The site on the bacterial flagellar protein FliT posed a problem of mixed chemistry: its largely helical surface set valine and leucine side chains among glutamates, lysines and an arginine. A nanobody had to cover the nonpolar groups without stranding the charged ones. All structures and binding effects described here were computed, and none was tested experimentally.

Target sequence: MAGNPEQKLKTALVLSRGLLESARAGEWEEARNLEAGRDELLRESLGVLSPQGAENQISLIKEIQEIDRQITQLANEERPRLVEQLAKFKKGRVANRAYRQG

Starting nanobody: QVQLQESGGGLVQAGGSLRLSCAASGRTVSDFIMGWFRQAPGKEREFVAAIAGEGDYTYDADSVKGRFAISRDNAKNTVYLQMNSLKPEDTAVYYCAAQERGGSFSSPRYYDYWGQGTQVTVSS

Predicted complex (target, then binder):
Amino acid sequence: MAGNPEQKLKTALVLSRGLLESARAGEWEEARNLEAGRDELLRESLGVLSPQGAENQISLIKEIQEIDRQITQLANEERPRLVEQLAKFKKGRVANRAYRQG
Amino acid sequence: QVQLQESGGGLVQAGGSLRLSCAASGRTVSDFIMGWFRQAPGKEREFVAAIAGEGDYTYDADSVKGRFAISRDNAKNTVYLQMNSLKPEDTAVYYCAAQERGGSFSSPRYYDYWGQGTQVTVSS
């Protein structure tokens, strides 16, 4: 079902924050579930972007990208166990396509 | 500045159903992550379910998956927990909670506002 793409981006941002915090806490089942839900919302919202509201949408995408950068930094600096888990997460992310538009 | 009030708890036989409500006041919580937690005597507080967006995303604990469903009605500033196929181990005080900024859904420390709780007792 199509919905408000800006609202879906806002929800994707909330899920991205939850994903980062779940990864920091070692809650990997939650992190996987949040990643899957976030990626679906990104796919749905980015496929129907409009010129109206583009500045808000770009701002939300940039915040999501910054969170993903922090997840990557966490994987590079924290623990080998976390690196393995986060590498699995990064291989599954749909956000790679979204970042190329930002 | 946000008050949460749970209702709908009570005594029910195993296999039965209950619907909990959580009315929010003070501010609109439509942009908040809303969650349900529960605590049985002698046990740690346990995550039950959370909802984000206008229902775009829900996340349920494994112990209740398929039996409980979280939902919200933003026009009424209210969150619900539909509990089906209740078991005696579901007996607990159920708390509604809210987080404004976002974080882990399952960790209580990210929730800024909490209700007083409502008792659910499931008899065999």
């Amino acid at each position: 079902m199509a919905g408000n793409p800006e609202q879906k981006l806002k929800t994707a941002l909330v899920l991205s924050r939850g994903l980062l915090e779940s990864a920091r806490a070692g809650e990997w089942e939650e992190a996987r579930n949040l990643e899957a839900g976030r990626d679906e919302l990104l796919r749905e919202s980015l496929g129907v972007l409009s010129p109206q509201g583009a500045e808000n949408q770009i701002s939300l995408i940039k915040e999501i990208q910054e969170i993903d950068r922090q997840i990557t930094q966490l994987a590079n600096e924290e623990r080998p166990r976390l690196v393995e888990q986060l590498a699995k997460f990064k291989k599954g992310r749909v956000a790679n396509r979204a970042y190329r538009q930002g | 500045q946000v008050q949460l009030q749970e209702s709908g708890g009570g005594l029910v036989q195993a296999g039965g159903s209950l619907r909990l409500s959580c009315a929010a006041s003070g501010r609109t919580v439509s942009d908040f992550i809303m969650g349900w937690f529960r605590q049985a005597p002698g046990k740690e507080r346990e995550f039950v379910a959370a909802i984000a967006g206008e229902g775009d995303y829900t996340y349920d604990a494994d112990s209740v998956k398929g039996r409980f469903a979280i939902s919200r009605d933003n026009a009424k500033n209210t969150v619900y927990l539909q509990m089906n196929s209740l078991k005696p181990e579901d007996t607990a005080v159920y708390y509604c909670a809210a987080q404004e900024r976002g974080g882990s859904f399952s960790s209580p420390r990210y929730y800024d506002y909490w209700g007083q709780g409502t008792q659910v007792t499931v008899s065999s």

Residues were numbered sequentially along each chain, without an antibody numbering scheme. Mutations were all in the binder, and each variant was built on and compared with the best design so far, called the template.

## Variant 1

S104N and S106D replaced two CDR3 serines that hydrogen-bonded to target E30. With these mutations, the binder was predicted to rank far below the template. No reliable complex emerged. Aspartate beside E30 could have exchanged a hydrogen bond for repulsion, although neither mutation was tested alone.

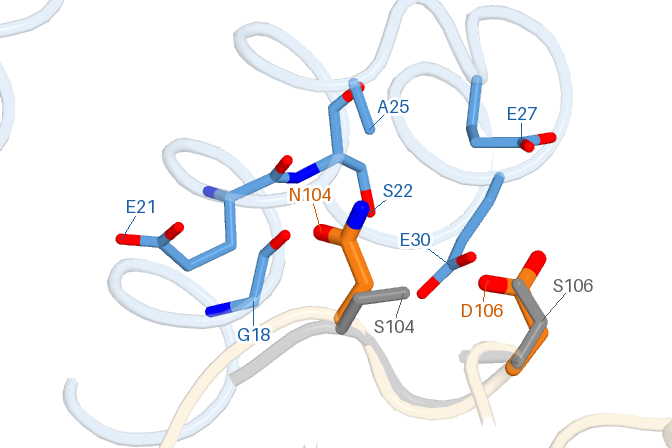
S104N and S106D overlaid on the template pose near target E30, with old side chains gray, new ones orange and target residues blue. Dashes in these pictures mark polar contacts in a single prediction; the text goes by what most predictions agree on, which may be fewer bonds.

## Variant 2

A52V and G53E altered CDR2 residues that grazed target T11, while G103I altered a CDR3 glycine lying lightly against target R17, G18 and E21. In the model, the changes left the binder much worse at binding. Its placement became uncertain, perhaps because these small residues had little room to grow.

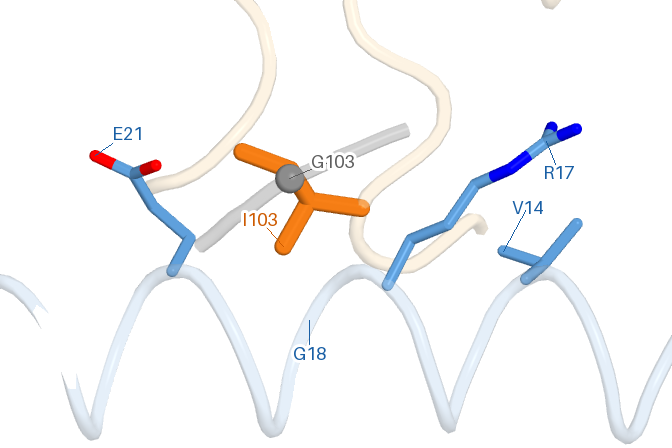
G103I beside target V14, R17, G18 and E21.

## Variant 3

Y57L removed a CDR2 ring from target L15, L34 and G37, and Y110K removed a CDR3 ring from target E21. The variant gave a large loss in predicted affinity. No dependable pose showed whether lysine could pair with E21, and the loss of either ring might have been responsible.

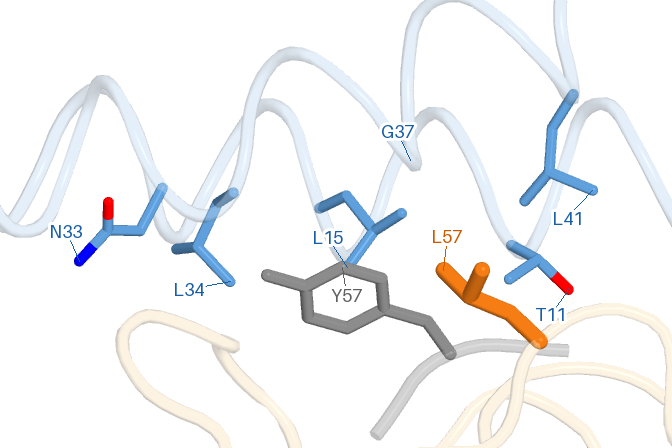
Y57L near target L15, L34 and G37.

## Variant 4

Y57M, G103S and S106K changed the ring on target L15 and L34, the glycine near G18 and a serine bonded to E30. With this set, the binder was expected to rank far below the template. The docking was unresolved, so the damage could not be assigned. A charge complementary to E30 was evidently insufficient in this combination.

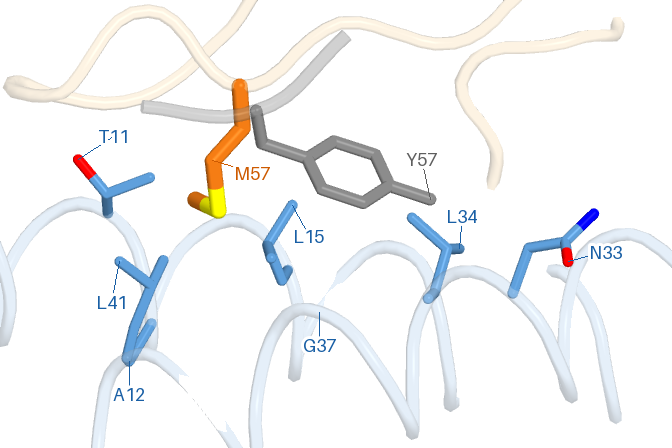
Y57M overlaid on the template pose near target L15, L34 and G37.

## Variant 5

I33K put a charge in place of a CDR1 isoleucine that rested on target V14. In the model, it left the binder worse at binding. K33 formed a salt bridge with target E21, but the pose shifted: the binder gained contacts with A25 while D56 lost T11 and L41, and Y57 lost G37. The new ion pair apparently did not repay the disrupted packing.

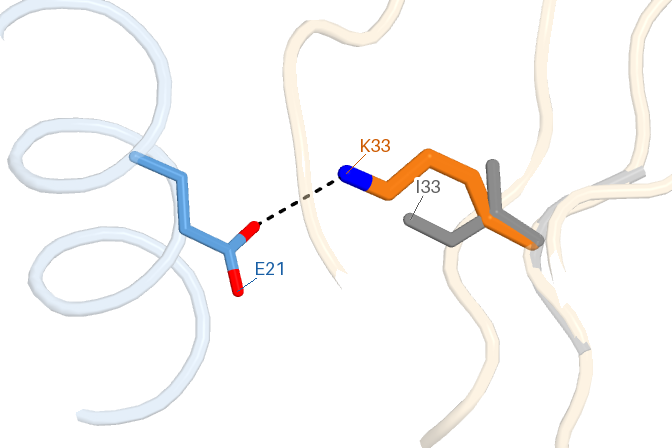
I33K near target E21, with the old binder overlaid on the new pose.

## Variant 6

A52L and G103P replaced residues that brushed target T11 and V14, and R17, G18 and E21, respectively. Predicted affinity fell sharply. The model could not settle on a pose, possibly because leucine crowded the interface or proline restricted the CDR3 backbone.

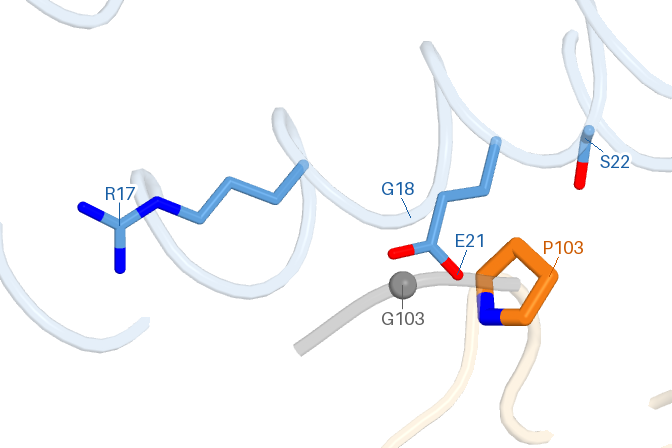
G103P beside target R17, G18, E21 and S22.

## Variant 7

G102A added a methyl group at a CDR3 position with no stable target contact. With this mutation, the binder was predicted to rank above the template. A102 packed against target V14 and R17, probably filling a small gap, and may also have stiffened the loop. This variant became the template.

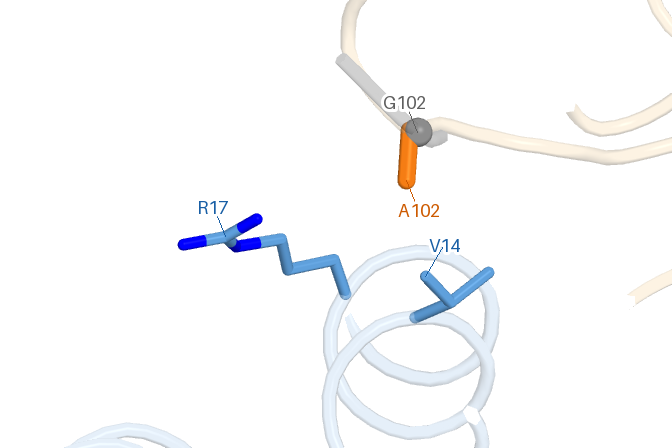
G102A beside target V14 and R17.

## Variant 8

G55V enlarged a CDR2 glycine that lacked steady contacts, and Y110F removed the hydroxyl from a tyrosine that both packed against and hydrogen-bonded to target E21. In the model, the pair left the binder better at binding. V55 lay against target M1, A2, Q7, K8 and T11, while F110 stayed on E21. Binder E54 gained a hydrogen bond to Q7 and F105 reached V14, although D56 lost T11 and L41. The added packing plausibly outweighed the lost bonds, but the mutations were not separated. Both were carried forward.

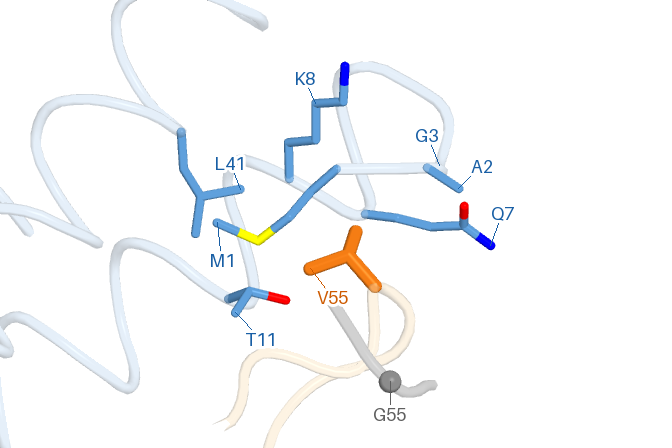
G55V near target M1, A2, Q7, K8 and T11, with the old binder overlaid on the new pose.

## Variant 9

G103L alone replaced the glycine that skimmed target G18 and E21. The variant gave a large loss in predicted affinity, and no credible pose was found. Position 103 seemed to require either the close approach or the backbone freedom of glycine, which may also have affected variants 2, 4 and 6.

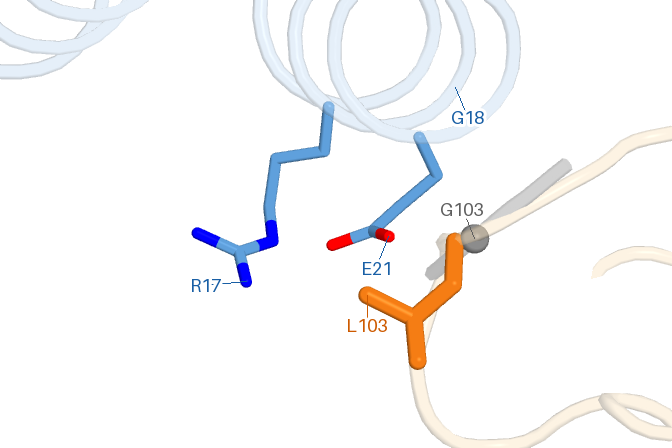
G103L overlaid on the template pose near target R17, G18 and E21.

## Variant 10

V55H changed the valine on the target's N-terminal region, and F105R changed a CDR3 ring that covered target V14, L15 and L34. With both, the binder was expected to rank far below the template. Its position could not be established. Burying arginine against a nonpolar patch would be costly, though histidine may have contributed.

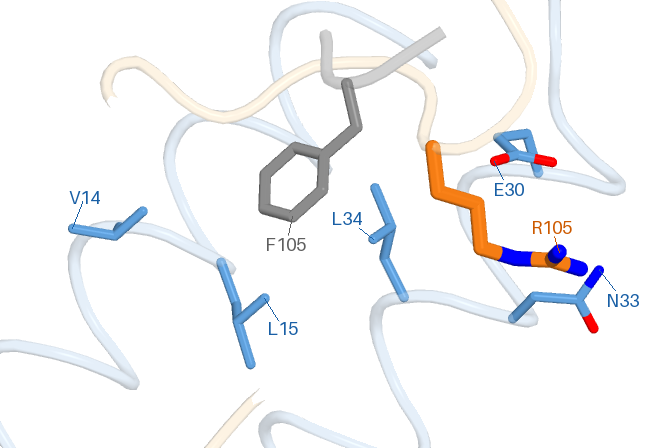
F105R near target V14, L15, E30 and L34.

## Variant 11

I33V shortened the side chain on target V14, and D56G removed an aspartate that no longer made steady contact. Y57F took the hydroxyl from a ring that lay on target M1, L15 and L34 and hydrogen-bonded to the N33 backbone. In the model, these changes left the binder better at binding.

F57 kept that packing and added G37, whereas V33 only grazed V14 and G56 made no lasting contact. The backbones of binder E54 and V55 gained hydrogen bonds to target T11, and Y59 bonded to the E30 backbone. CDR2 may have seated more closely, although no single mutation could be credited. All three entered the template.

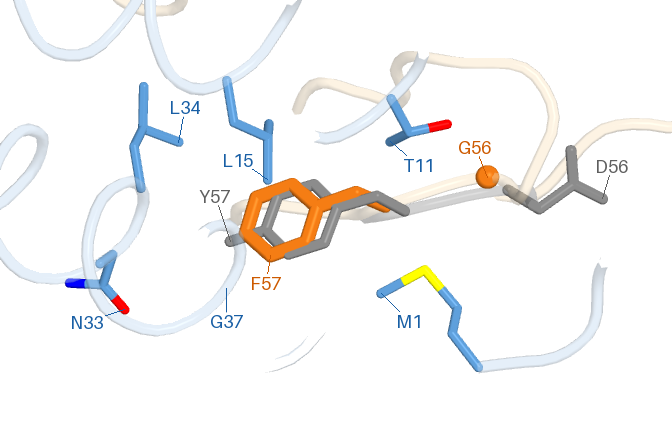
Y57F and D56G near target M1, T11, L15, L34 and G37.

## Variant 12

F105Y added a hydroxyl to the ring on target V14, L15 and L34. Predicted affinity declined. Y105 retained L15, L34 and its backbone hydrogen bond to E30, but lost V14. Binder A102 also left V14, and the bonds from E54 to Q7 and from Y59 to E30 disappeared. The hydroxyl probably fitted poorly in this nonpolar patch and displaced its neighbors.

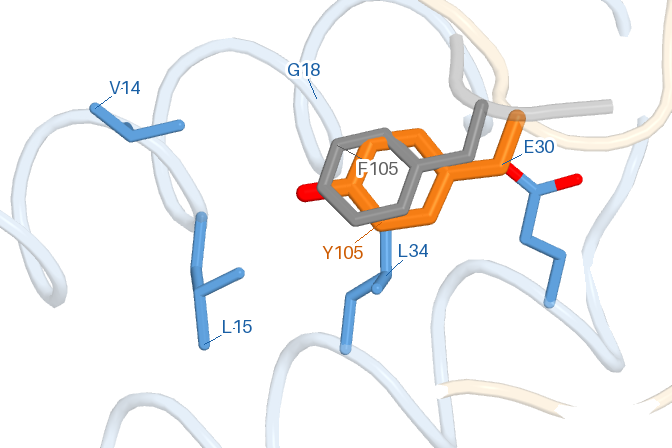
F105Y near target V14, L15, E30 and L34.

## Variant 13

E54K reversed a charge that paired with target K10 and bonded to Q7. F57W enlarged the ring on target L15 and L34, and S104T branched a serine that touched E21 and S22 and bonded to E30. With these mutations, the binder was predicted to rank far below the template. No trustworthy complex resulted; repulsion from K10 and crowding were both plausible causes.

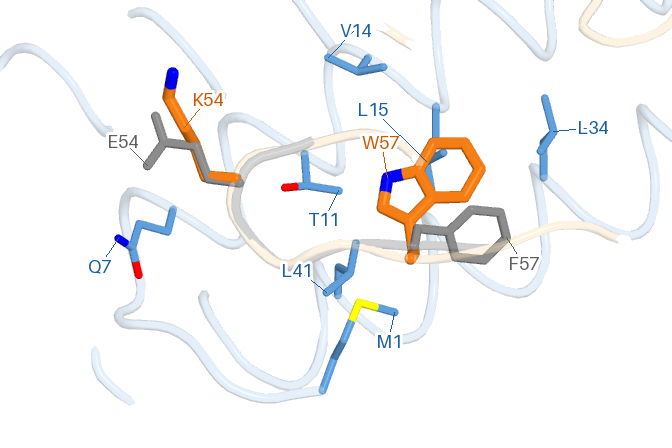
F57W and E54K overlaid on the template pose near target Q7, T11, L15 and L34.

## Variant 14

G103D replaced the glycine near target R17, G18 and E21, and F110W enlarged the ring resting on E21. In the model, the pair left the binder much worse at binding. D103 pressed its negative charge against E21, while W110 scarcely reached that residue and binder S104 lost it. Repulsion and poorer packing likely outweighed a new backbone hydrogen bond between binder A102 and target G18.

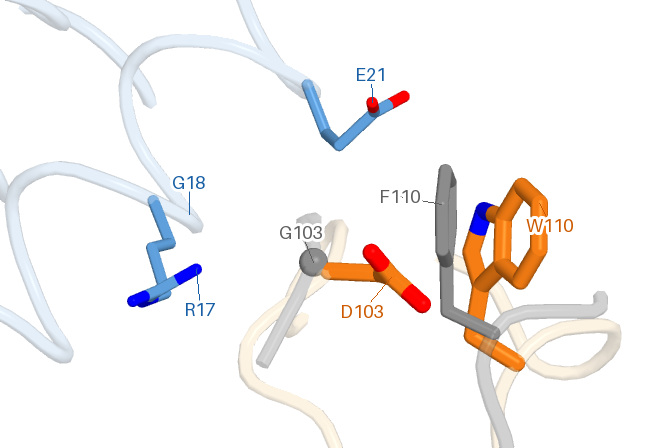
G103D and F110W beside target R17, G18 and E21.

## Variant 15

G56T changed a residue without steady contacts, A102D the alanine on target V14 and R17, and R109K a CDR3 arginine that brushed target A25. Predicted affinity was about level with the template. D102 kept the packing and formed a salt bridge with R17, while T56 and K109 made no stable contact. Binder E54 lost its bond to Q7 and V55 its packing on T11, perhaps cancelling any benefit. The template was retained.

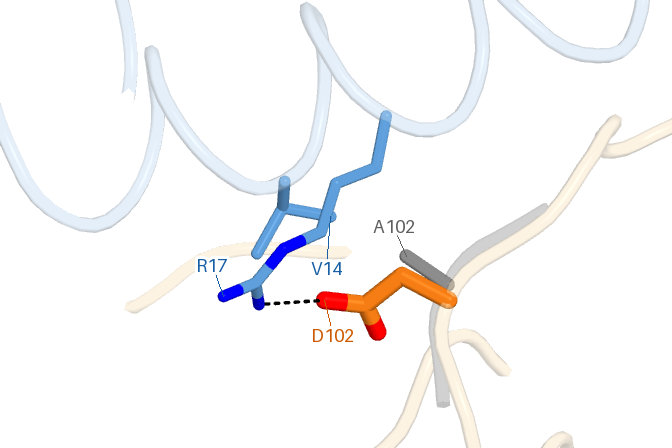
A102D beside target V14 and R17.

## Variant 16

G53L enlarged a glycine grazing target T11, E54S removed the partner of target K10, and R101L replaced a CDR3 arginine that packed against target R17 despite their like charges. With this set, the binder was expected to rank far below the template. Neither leucine held a contact. S54 touched Q7 and bonded to T11, but the K10 salt bridge was gone, and binder V55 and A102 lost contacts. Together these losses probably outweighed any relief of repulsion.

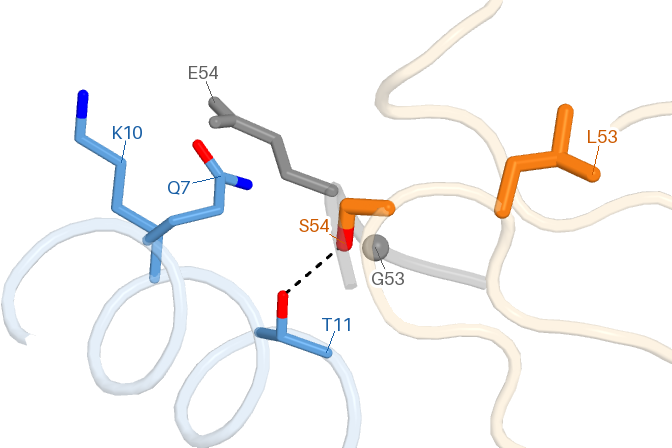
E54S and G53L near target Q7, K10 and T11.

## Final design and site preferences

Variant 11 was the best design overall, carrying I33V, G55V, D56G, Y57F, G102A and Y110F. It had a confidently modeled interface and was predicted to bind far better than the starting nanobody.

Final sequence: QVQLQESGGGLVQAGGSLRLSCAASGRTVSDFVMGWFRQAPGKEREFVAAIAGEVGFTYDADSVKGRFAISRDNAKNTVYLQMNSLKPEDTAVYYCAAQERAGSFSSPRFYDYWGQGTQVTVSS

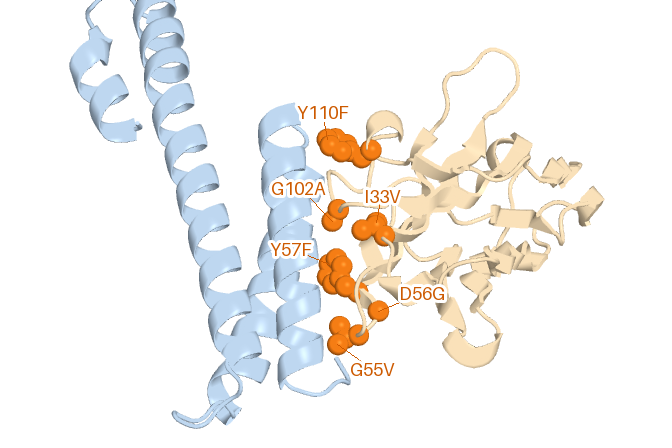
The final complex, with the target pale blue, the binder pale orange and side chains differing from the start as orange spheres.

The predictions favored a nonpolar core, with binder F57 and F105 on target L15 and L34, V55 against the N-terminal region, and a compact residue at 102 on V14 and R17. Around this core, they favored E54 facing target Q7 and K10, serines at 104 and 106 and tyrosine at 59 bonding to E30, and F110 on E21. Several of these preferences rested on combined mutations or modeled contacts alone.

Single mutations argued against replacing G103 with leucine, adding a hydroxyl at 105 or placing lysine at 33. Combined mutations suggested also avoiding bulk at 52 and 53, nonaromatic residues at 57, and acids beside target E21 or E30. New salt bridges brought no net predicted gain where existing contacts were lost.